A protein surface that mixes exposed hydrophobic side chains with many lysines poses a double problem: a binder has to cover the nonpolar patches while leaving the charges solvated or paired. Such a site was the subject here, on the addiction module toxin RelE from the Patescibacteria group.

Target sequence, possibly a single domain: MQYVFKGNSVKEFSKLHKKAQSQIKQKLDFYMSAQSPLDFAEHLTDFELGEYRFRIGDYRVAFDVENNTVKILKVGHRKDVYK

Starting minibinder, 71 residues: QEPEYTADQLSAVLNLVSTEGNGTVDAAQMTEENKAIFKIFSREDLEEILEKMKKEGEINFDVDAVLEALQ

Backbone model:
């Protein structure tokens, strides 16, 4: 399964420091190599900006699945997302 | 149609500005693909990214030199 960044997540990911980008990339690559990548995700029925979310350390990665591809819509630190 | 980017494409900012243990800018390795990615950011956004990278990262570089290379 593949993943890409779009929308607000493009700048949000790019503005993270190098260690955070590496941590997020490493976990995403691991999830996408699994037999069932969505088993690692939370289903977000009430969240307008995404159907799913990964928890990666203190970061949250919200996404939709479209054409068997993870479309990342939002990336943020847990304390920034919960406002 | 909204553009989509890979993690590798978005990490190019950090990779081109620094090599592990070097902390210098190699503008000669700026490809057209990498330059196109930088165009999605305003100069202010790029300055913010580079200053944050310099402060929080393990990398020392000249932010103004990188901005000039990006034109």
């Amino acid at each position: 399964m593949q993943y890409v960044f779009k929308g607000n997540s493009v700048k949000e990911f790019s503005k993270l420091h190098k260690k955070a980008q590496s941590q997020i990339k490493q976990k995403l690559d691991f999830y996408m190599s699994a037999q069932s990548p969505l088993d690692f995700a939370e289903h977000l029925t009430d969240f307008e900006l995404g159907e799913y979310r990964f928890r990666i350390g203190d970061y949250r990665v919200a996404f939709d699945v479209e054409n068997n591809t993870v479309k990342i819509l939002k990336v943020g630190h847990r304390k920034d997302v919960y406002k | 149609q909204e553009p989509e980017y890979t993690a590798d494409q978005l990490s190019a900012v950090l990779n081109l500005v620094s090599t592990e243990g070097n902390g210098t800018v190699d503008a000669a390795q700026m490809t057209e693909e990498n330059k196109a990615i930088f165009k999605i950011f305003s100069r202010e956004d790029l300055e913010e990214i580079l200053e944050k990278m310099k402060k929080e990262g393990e990398i020392n570089f000249d932010v103004d030199a990188v901005l000039e290379a990006l034109q």

All structures and outcomes below were computed predictions, not measurements.

At the start, binder Y5 paired its backbone with that of target F5, in a strand. In helix 1, A7 and L10 rested against target F5 and F13, while helix 3 brought acidic side chains to target K11 and K15. Each round made substitutions in the incumbent, the best design so far. Residues belong to the binder unless identified as the target's.

## Round 1: A7R+L14V+E56I

A7R+L14V+E56I was predicted to strongly disfavor binding. In helix 1, A7 had sat among target Y3, F5, F13 and K25, and L14 against target K18; E56 in helix 3 had touched target H17. The variant could not be placed reliably. Arginine beside a target lysine may have been repelled, but no substitution was tested alone.

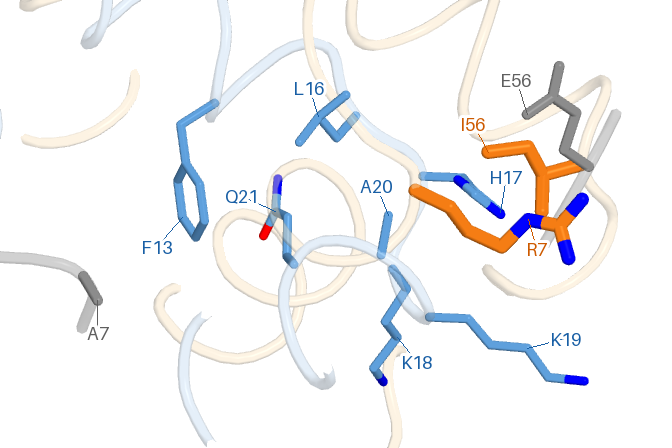
A7R and E56I near target F13, H17 and K18, with old side chains gray, new ones orange and target residues blue. Dashes in these pictures mark polar contacts in a single prediction; the text follows the consensus of the predictions, so the two can differ.

## Round 2: L10W+F41Y+E58L

With L10W+F41Y+E58L, predicted binding fell sharply. L10 had lain against target F5, V10 and F13, and loop residue F41 against target K11 and S14, while E58 had no stable partner. No dependable complex emerged. Tryptophan may have been too bulky, though the other substitutions could also have contributed.

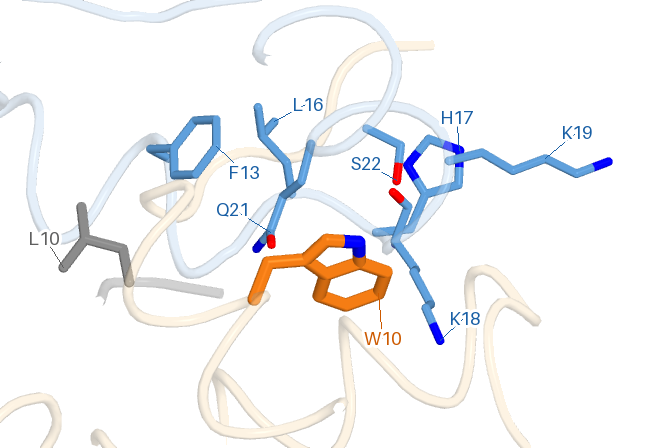
L10W with target F13, L16 and Q21.

## Round 3: D45E+E48K+I49E

Once D45E+E48K+I49E was introduced, the design became a weaker binder in the model. Along helix 3, E45 kept the salt bridge to target K11 but not to target K15, and K48 gave up its position's bridge to that same K15. E49 paired with it instead, but left target S14. The new ion pair apparently did not repay the losses.

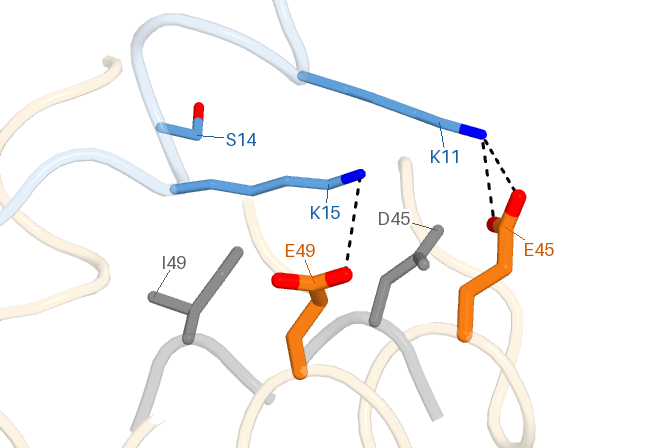
D45E and I49E with target K11, S14 and K15.

## Round 4: E4Q+I40R+E56I

The binder bearing E4Q+I40R+E56I was predicted to perform like the incumbent, which stayed. In the N-terminal loop, Q4 replaced a salt bridge to target K71 with a hydrogen bond. R40 in helix 2 found no lasting partner, and as the binder shifted, position 56 moved from target H17 to target V10. Gains and losses may have cancelled.

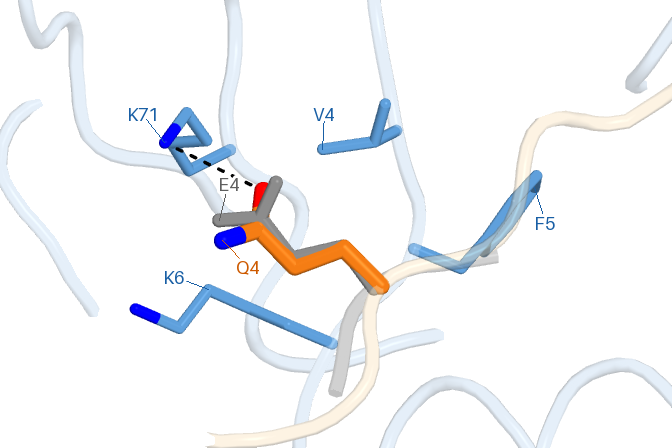
E4Q with target V4, K6 and K71.

## Round 5: G57L

G57L, in helix 3, had a neutral influence on predicted binding and was not kept. Leucine reached target V10, where glycine had made no steady contact. The binder shifted, and E58 took over from D45 in pairing with target K11, so the change seems to have been an exchange of contacts.

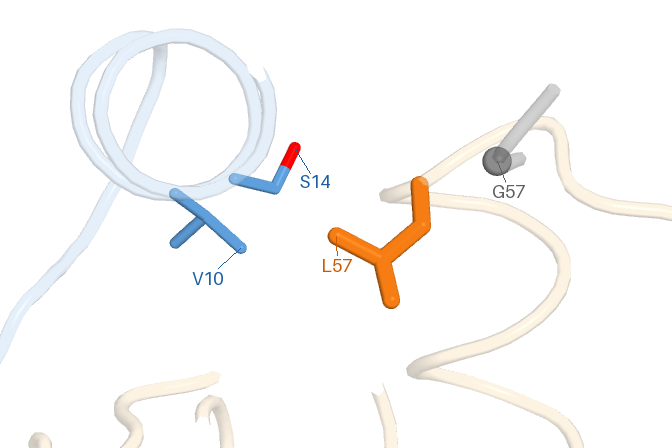
G57L with target V10 and S14.

## Round 6: E2T+Y5R+L10I

Computed binding dropped steeply with E2T+Y5R+L10I. E2 had hydrogen-bonded to the backbone of target G7, and both Y5 and L10 had engaged target F5 and V10. With no trustworthy placement for the variant, disruption of this strand pairing and its hydrophobic surroundings remained only an inference.

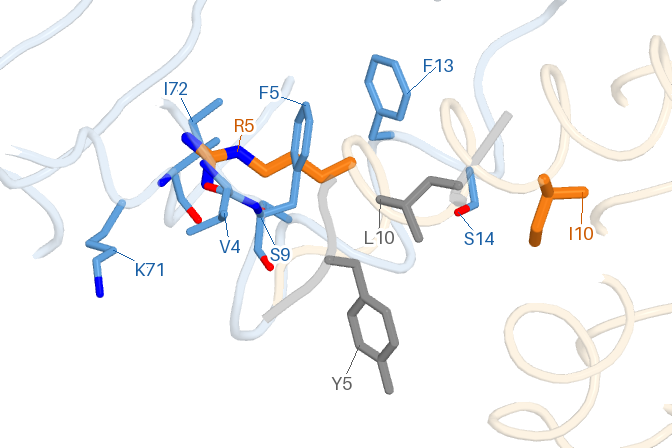
L10I and Y5R with target V4, F5 and F13.

## Round 7: E4Q+F41L+E58N

After E4Q+F41L+E58N, the design was expected to bind far more weakly, and its position on the target was uncertain. Since E4Q had been tolerated in round 4, suspicion fell on the other loop substitutions. F41L removed a ring from target K11 and S14, while E58N could have acted indirectly.

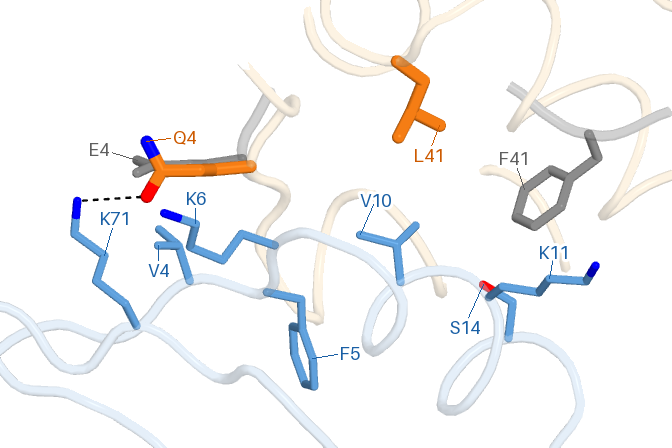
E4Q and F41L with target V4, K11, S14 and K71.

## Round 8: E2R+T6I+L10S

The binder bearing E2R+T6I+L10S fell far short of the incumbent in the predictions, with no convincing complex. E2 had bonded to target G7, and T6 had only grazed target F5. Small, polar serine would poorly replace leucine against the target's aromatic rings, although L10 was again not changed alone.

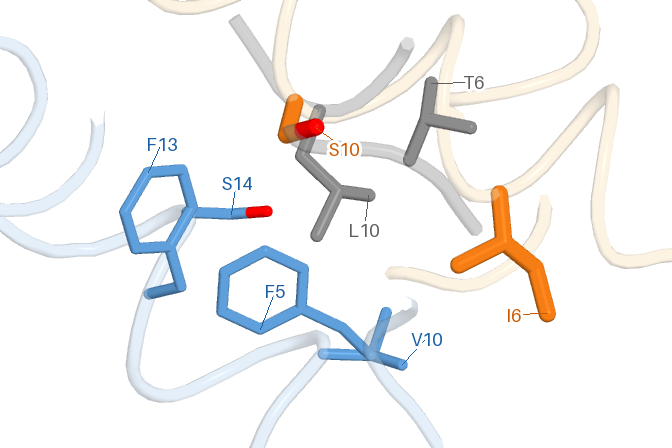
L10S and T6I with target F5, V10 and F13.

## Round 9: E4F

E4F alone strongly disfavored modelled binding. Glutamate had lain against target V4 and paired with target K71; with phenylalanine, no reliable arrangement was found. Given glutamine's showing in round 4, the position probably needed a polar partner for the lysine, though not necessarily a charged one.

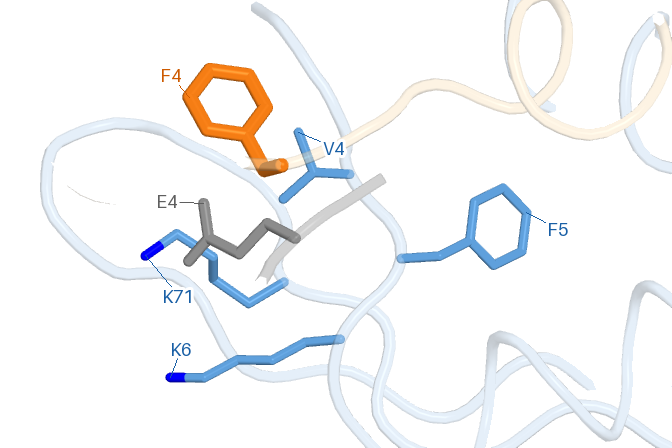
E4F with target V4, K6 and K71.

## Round 10: D8Y+S11L+E56H

With D8Y+S11L+E56H, predicted binding went down greatly. In helix 1, D8 had formed a salt bridge with target K25 and S11 a hydrogen bond with target Q21, while E56 had met target H17. Losing the bridge was one plausible cause, but the variant's placement was too uncertain to tell.

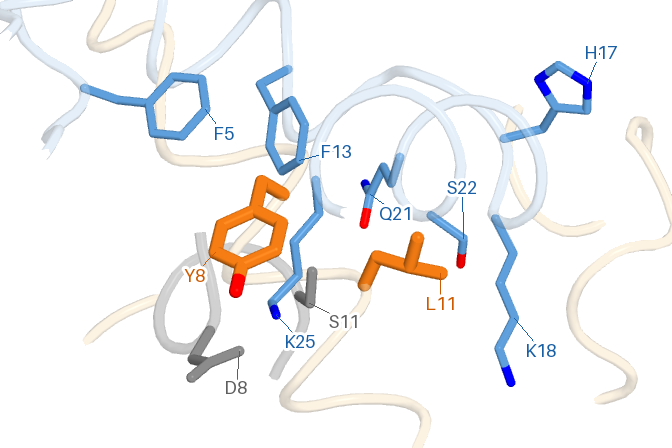
D8Y and S11L with target F13, Q21 and K25.

## Round 11: K52I

Once K52I was introduced, the design became a tighter predicted binder and the new incumbent. Lysine in helix 3 had hydrogen-bonded to the backbone of target K15; isoleucine instead nestled against target K11, S14 and K15. Lysine side chains have long hydrocarbon stems, so a nonpolar neighbor can suit them. Removing a positive charge from their vicinity probably helped too.

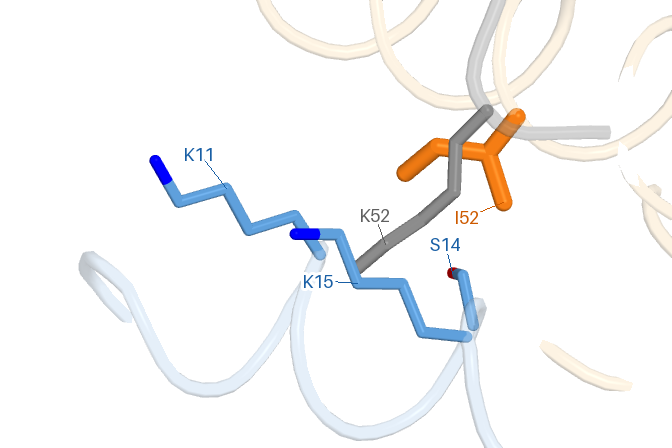
K52I with target K11, S14 and K15.

## Round 12: M53L

The binder bearing M53L underperformed the new incumbent in the model. Methionine in helix 3 had brushed target S14, and leucine made no consistent contact. So small a difference in contacts did not readily explain the decline.

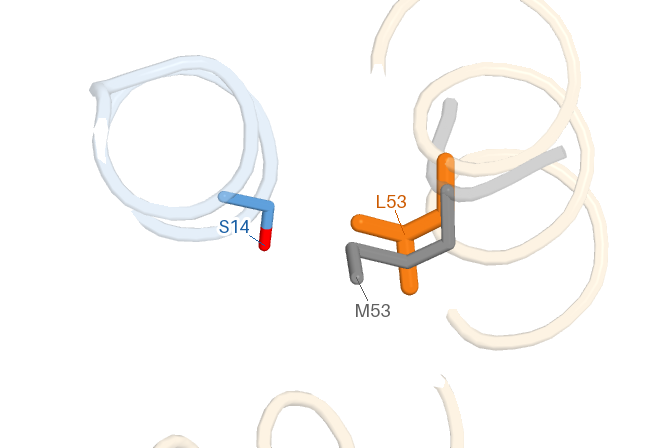
M53L with target S14.

## Round 13: I52L

I52L was neutral for predicted binding, so isoleucine stayed. Leucine still covered target S14 and K15, though no longer target K11. Nonpolar character apparently mattered more here than the exact branching.

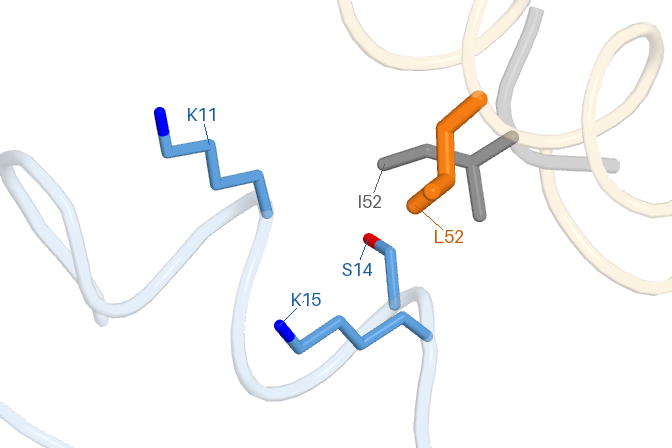
I52L with target K11, S14 and K15.

## Round 14: A7K

Expected binding plunged with A7K. Alanine had been tucked against target Y3 and K25, and the variant gave no credible complex. As with arginine in round 1, a positive charge beside target K25 was a likely liability, and this time the substitution stood alone.

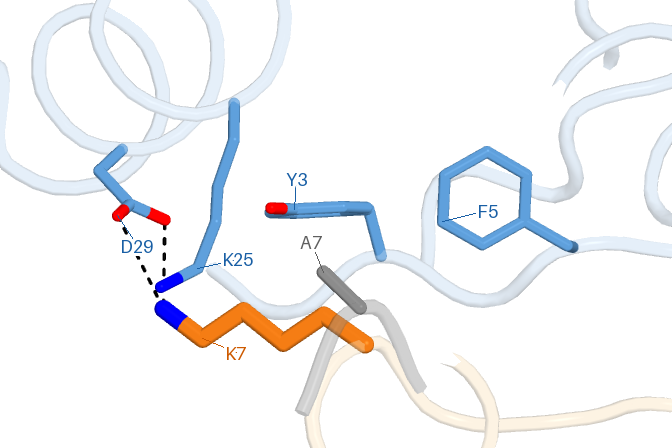
A7K with target Y3, F5, K25 and D29.

## Round 15: P3A+E4R+L14E

With P3A+E4R+L14E in place, the design became a much weaker binder in the prediction and could not be positioned with confidence. P3 had only skimmed the target, but E4 had paired with target K6 and K71, and L14 had touched target S14. Charge reversal at position 4 was a plausible cause, though not an isolated one.

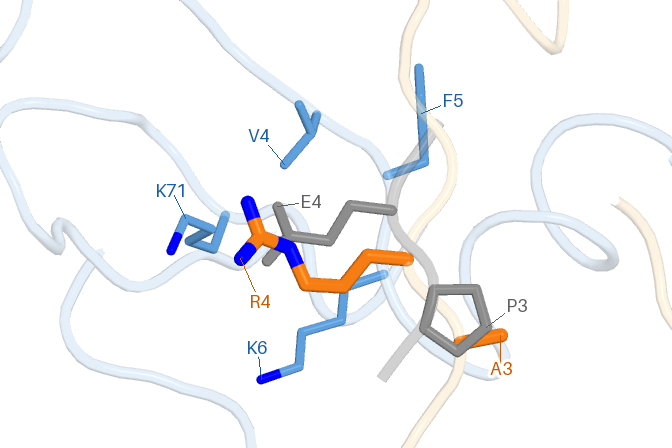
E4R and P3A with target V4, K6 and K71.

## Round 16: A7Y

The binder bearing A7Y roughly matched the incumbent in computed binding and was not adopted. Tyrosine retained the contacts with target Y3 and K25 and also reached target F13. Since a large ring fitted, lysine's difficulty here had probably been charge rather than size.

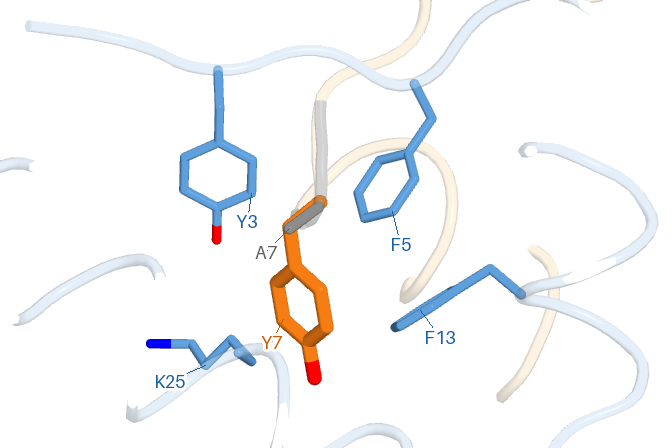
A7Y with target Y3, F13 and K25.

## Round 17: S11I+E47R+L70I

S11I+E47R+L70I was predicted to strongly favor binding, and all three were carried forward. S11 had by now only a glancing contact with target K25, whereas isoleucine fitted against target F13, Q21 and K25. Elsewhere, I49 gained target V10 and M53 settled against target S14. Positions 47 (helix 3) and 70 (helix 4) had no steady target contact before or after. Added nonpolar burial at position 11 was thus a natural reading, but the gain belonged to the combination.

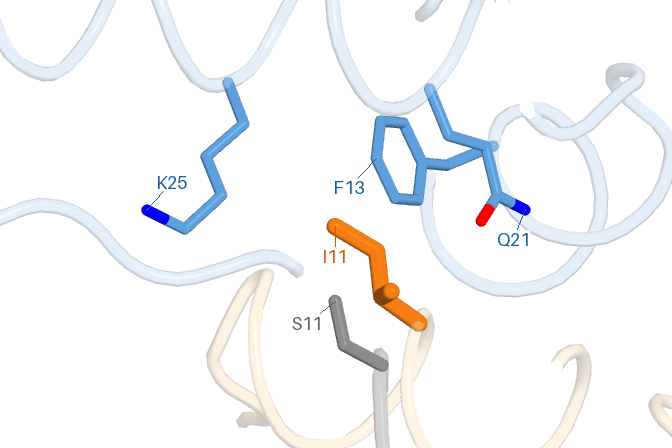
S11I with target F13, Q21 and K25.

## Round 18: I49L

Predicted binding declined sharply with I49L. Isoleucine had pressed against target V10, while leucine barely reached target V10 and S14. I11, L14 and M53 also lost contact with target Q21, K18 and S14, respectively. Moving one methyl branch seems to have loosened the seating of both helices.

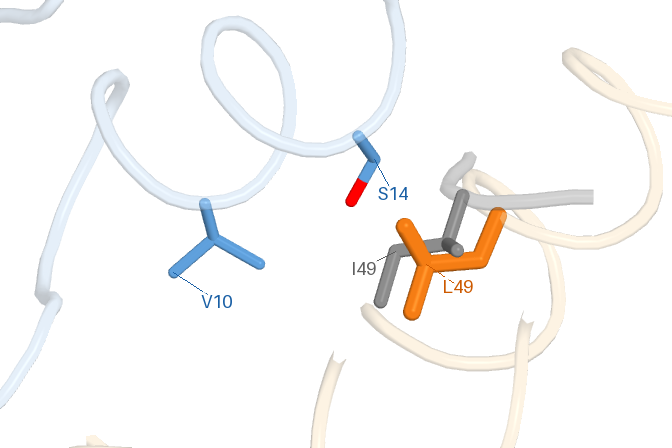
I49L with target V10 and S14.

## The resulting design

The best design came from round 17. It carried S11I+E47R+K52I+L70I and was predicted to bind far better than the start, with a confidently modelled interface.

Final sequence: QEPEYTADQLIAVLNLVSTEGNGTVDAAQMTEENKAIFKIFSREDLREILEIMKKEGEINFDVDAVLEAIQ

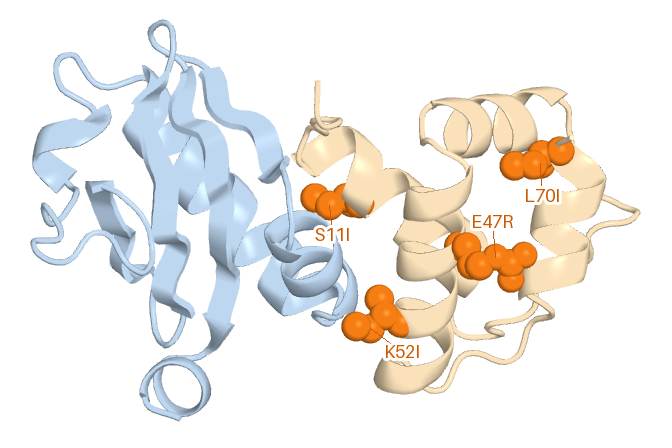
The whole final complex, with the target pale blue, the binder pale orange and side chains that differ from the start as orange spheres.

In the N-terminal loop, the predictions favored backbone pairing of Y5 with target F5, supported by E2 at target G7 and by a polar residue at position 4, where glutamate met target K6 and K71. In helix 1, they favored an uncharged residue at position 7, either alanine or tyrosine, and aliphatic L10 and I11 over target F13. D8 paired with target K25 and L14 rested on target K18. The evidence for these positions, apart from 4 and 7, came only from combined substitutions, and leucine at position 11 had been part of a combination that fared badly.

In helix 3, the predictions favored isoleucine at 49 against target V10, isoleucine or leucine at 52 against target K15, and methionine at 53 against target S14, with acidic E48 pairing with target K11.

They disfavored positive charge facing the target's lysines, phenylalanine at position 4, every combination that replaced L10, and even conservative leucine substitutions at 49 and 53. Overall, the modelled site preferred closely fitted nonpolar side chains over its hydrophobic patch and lysine stems, with acidic or polar partners for the lysine tips.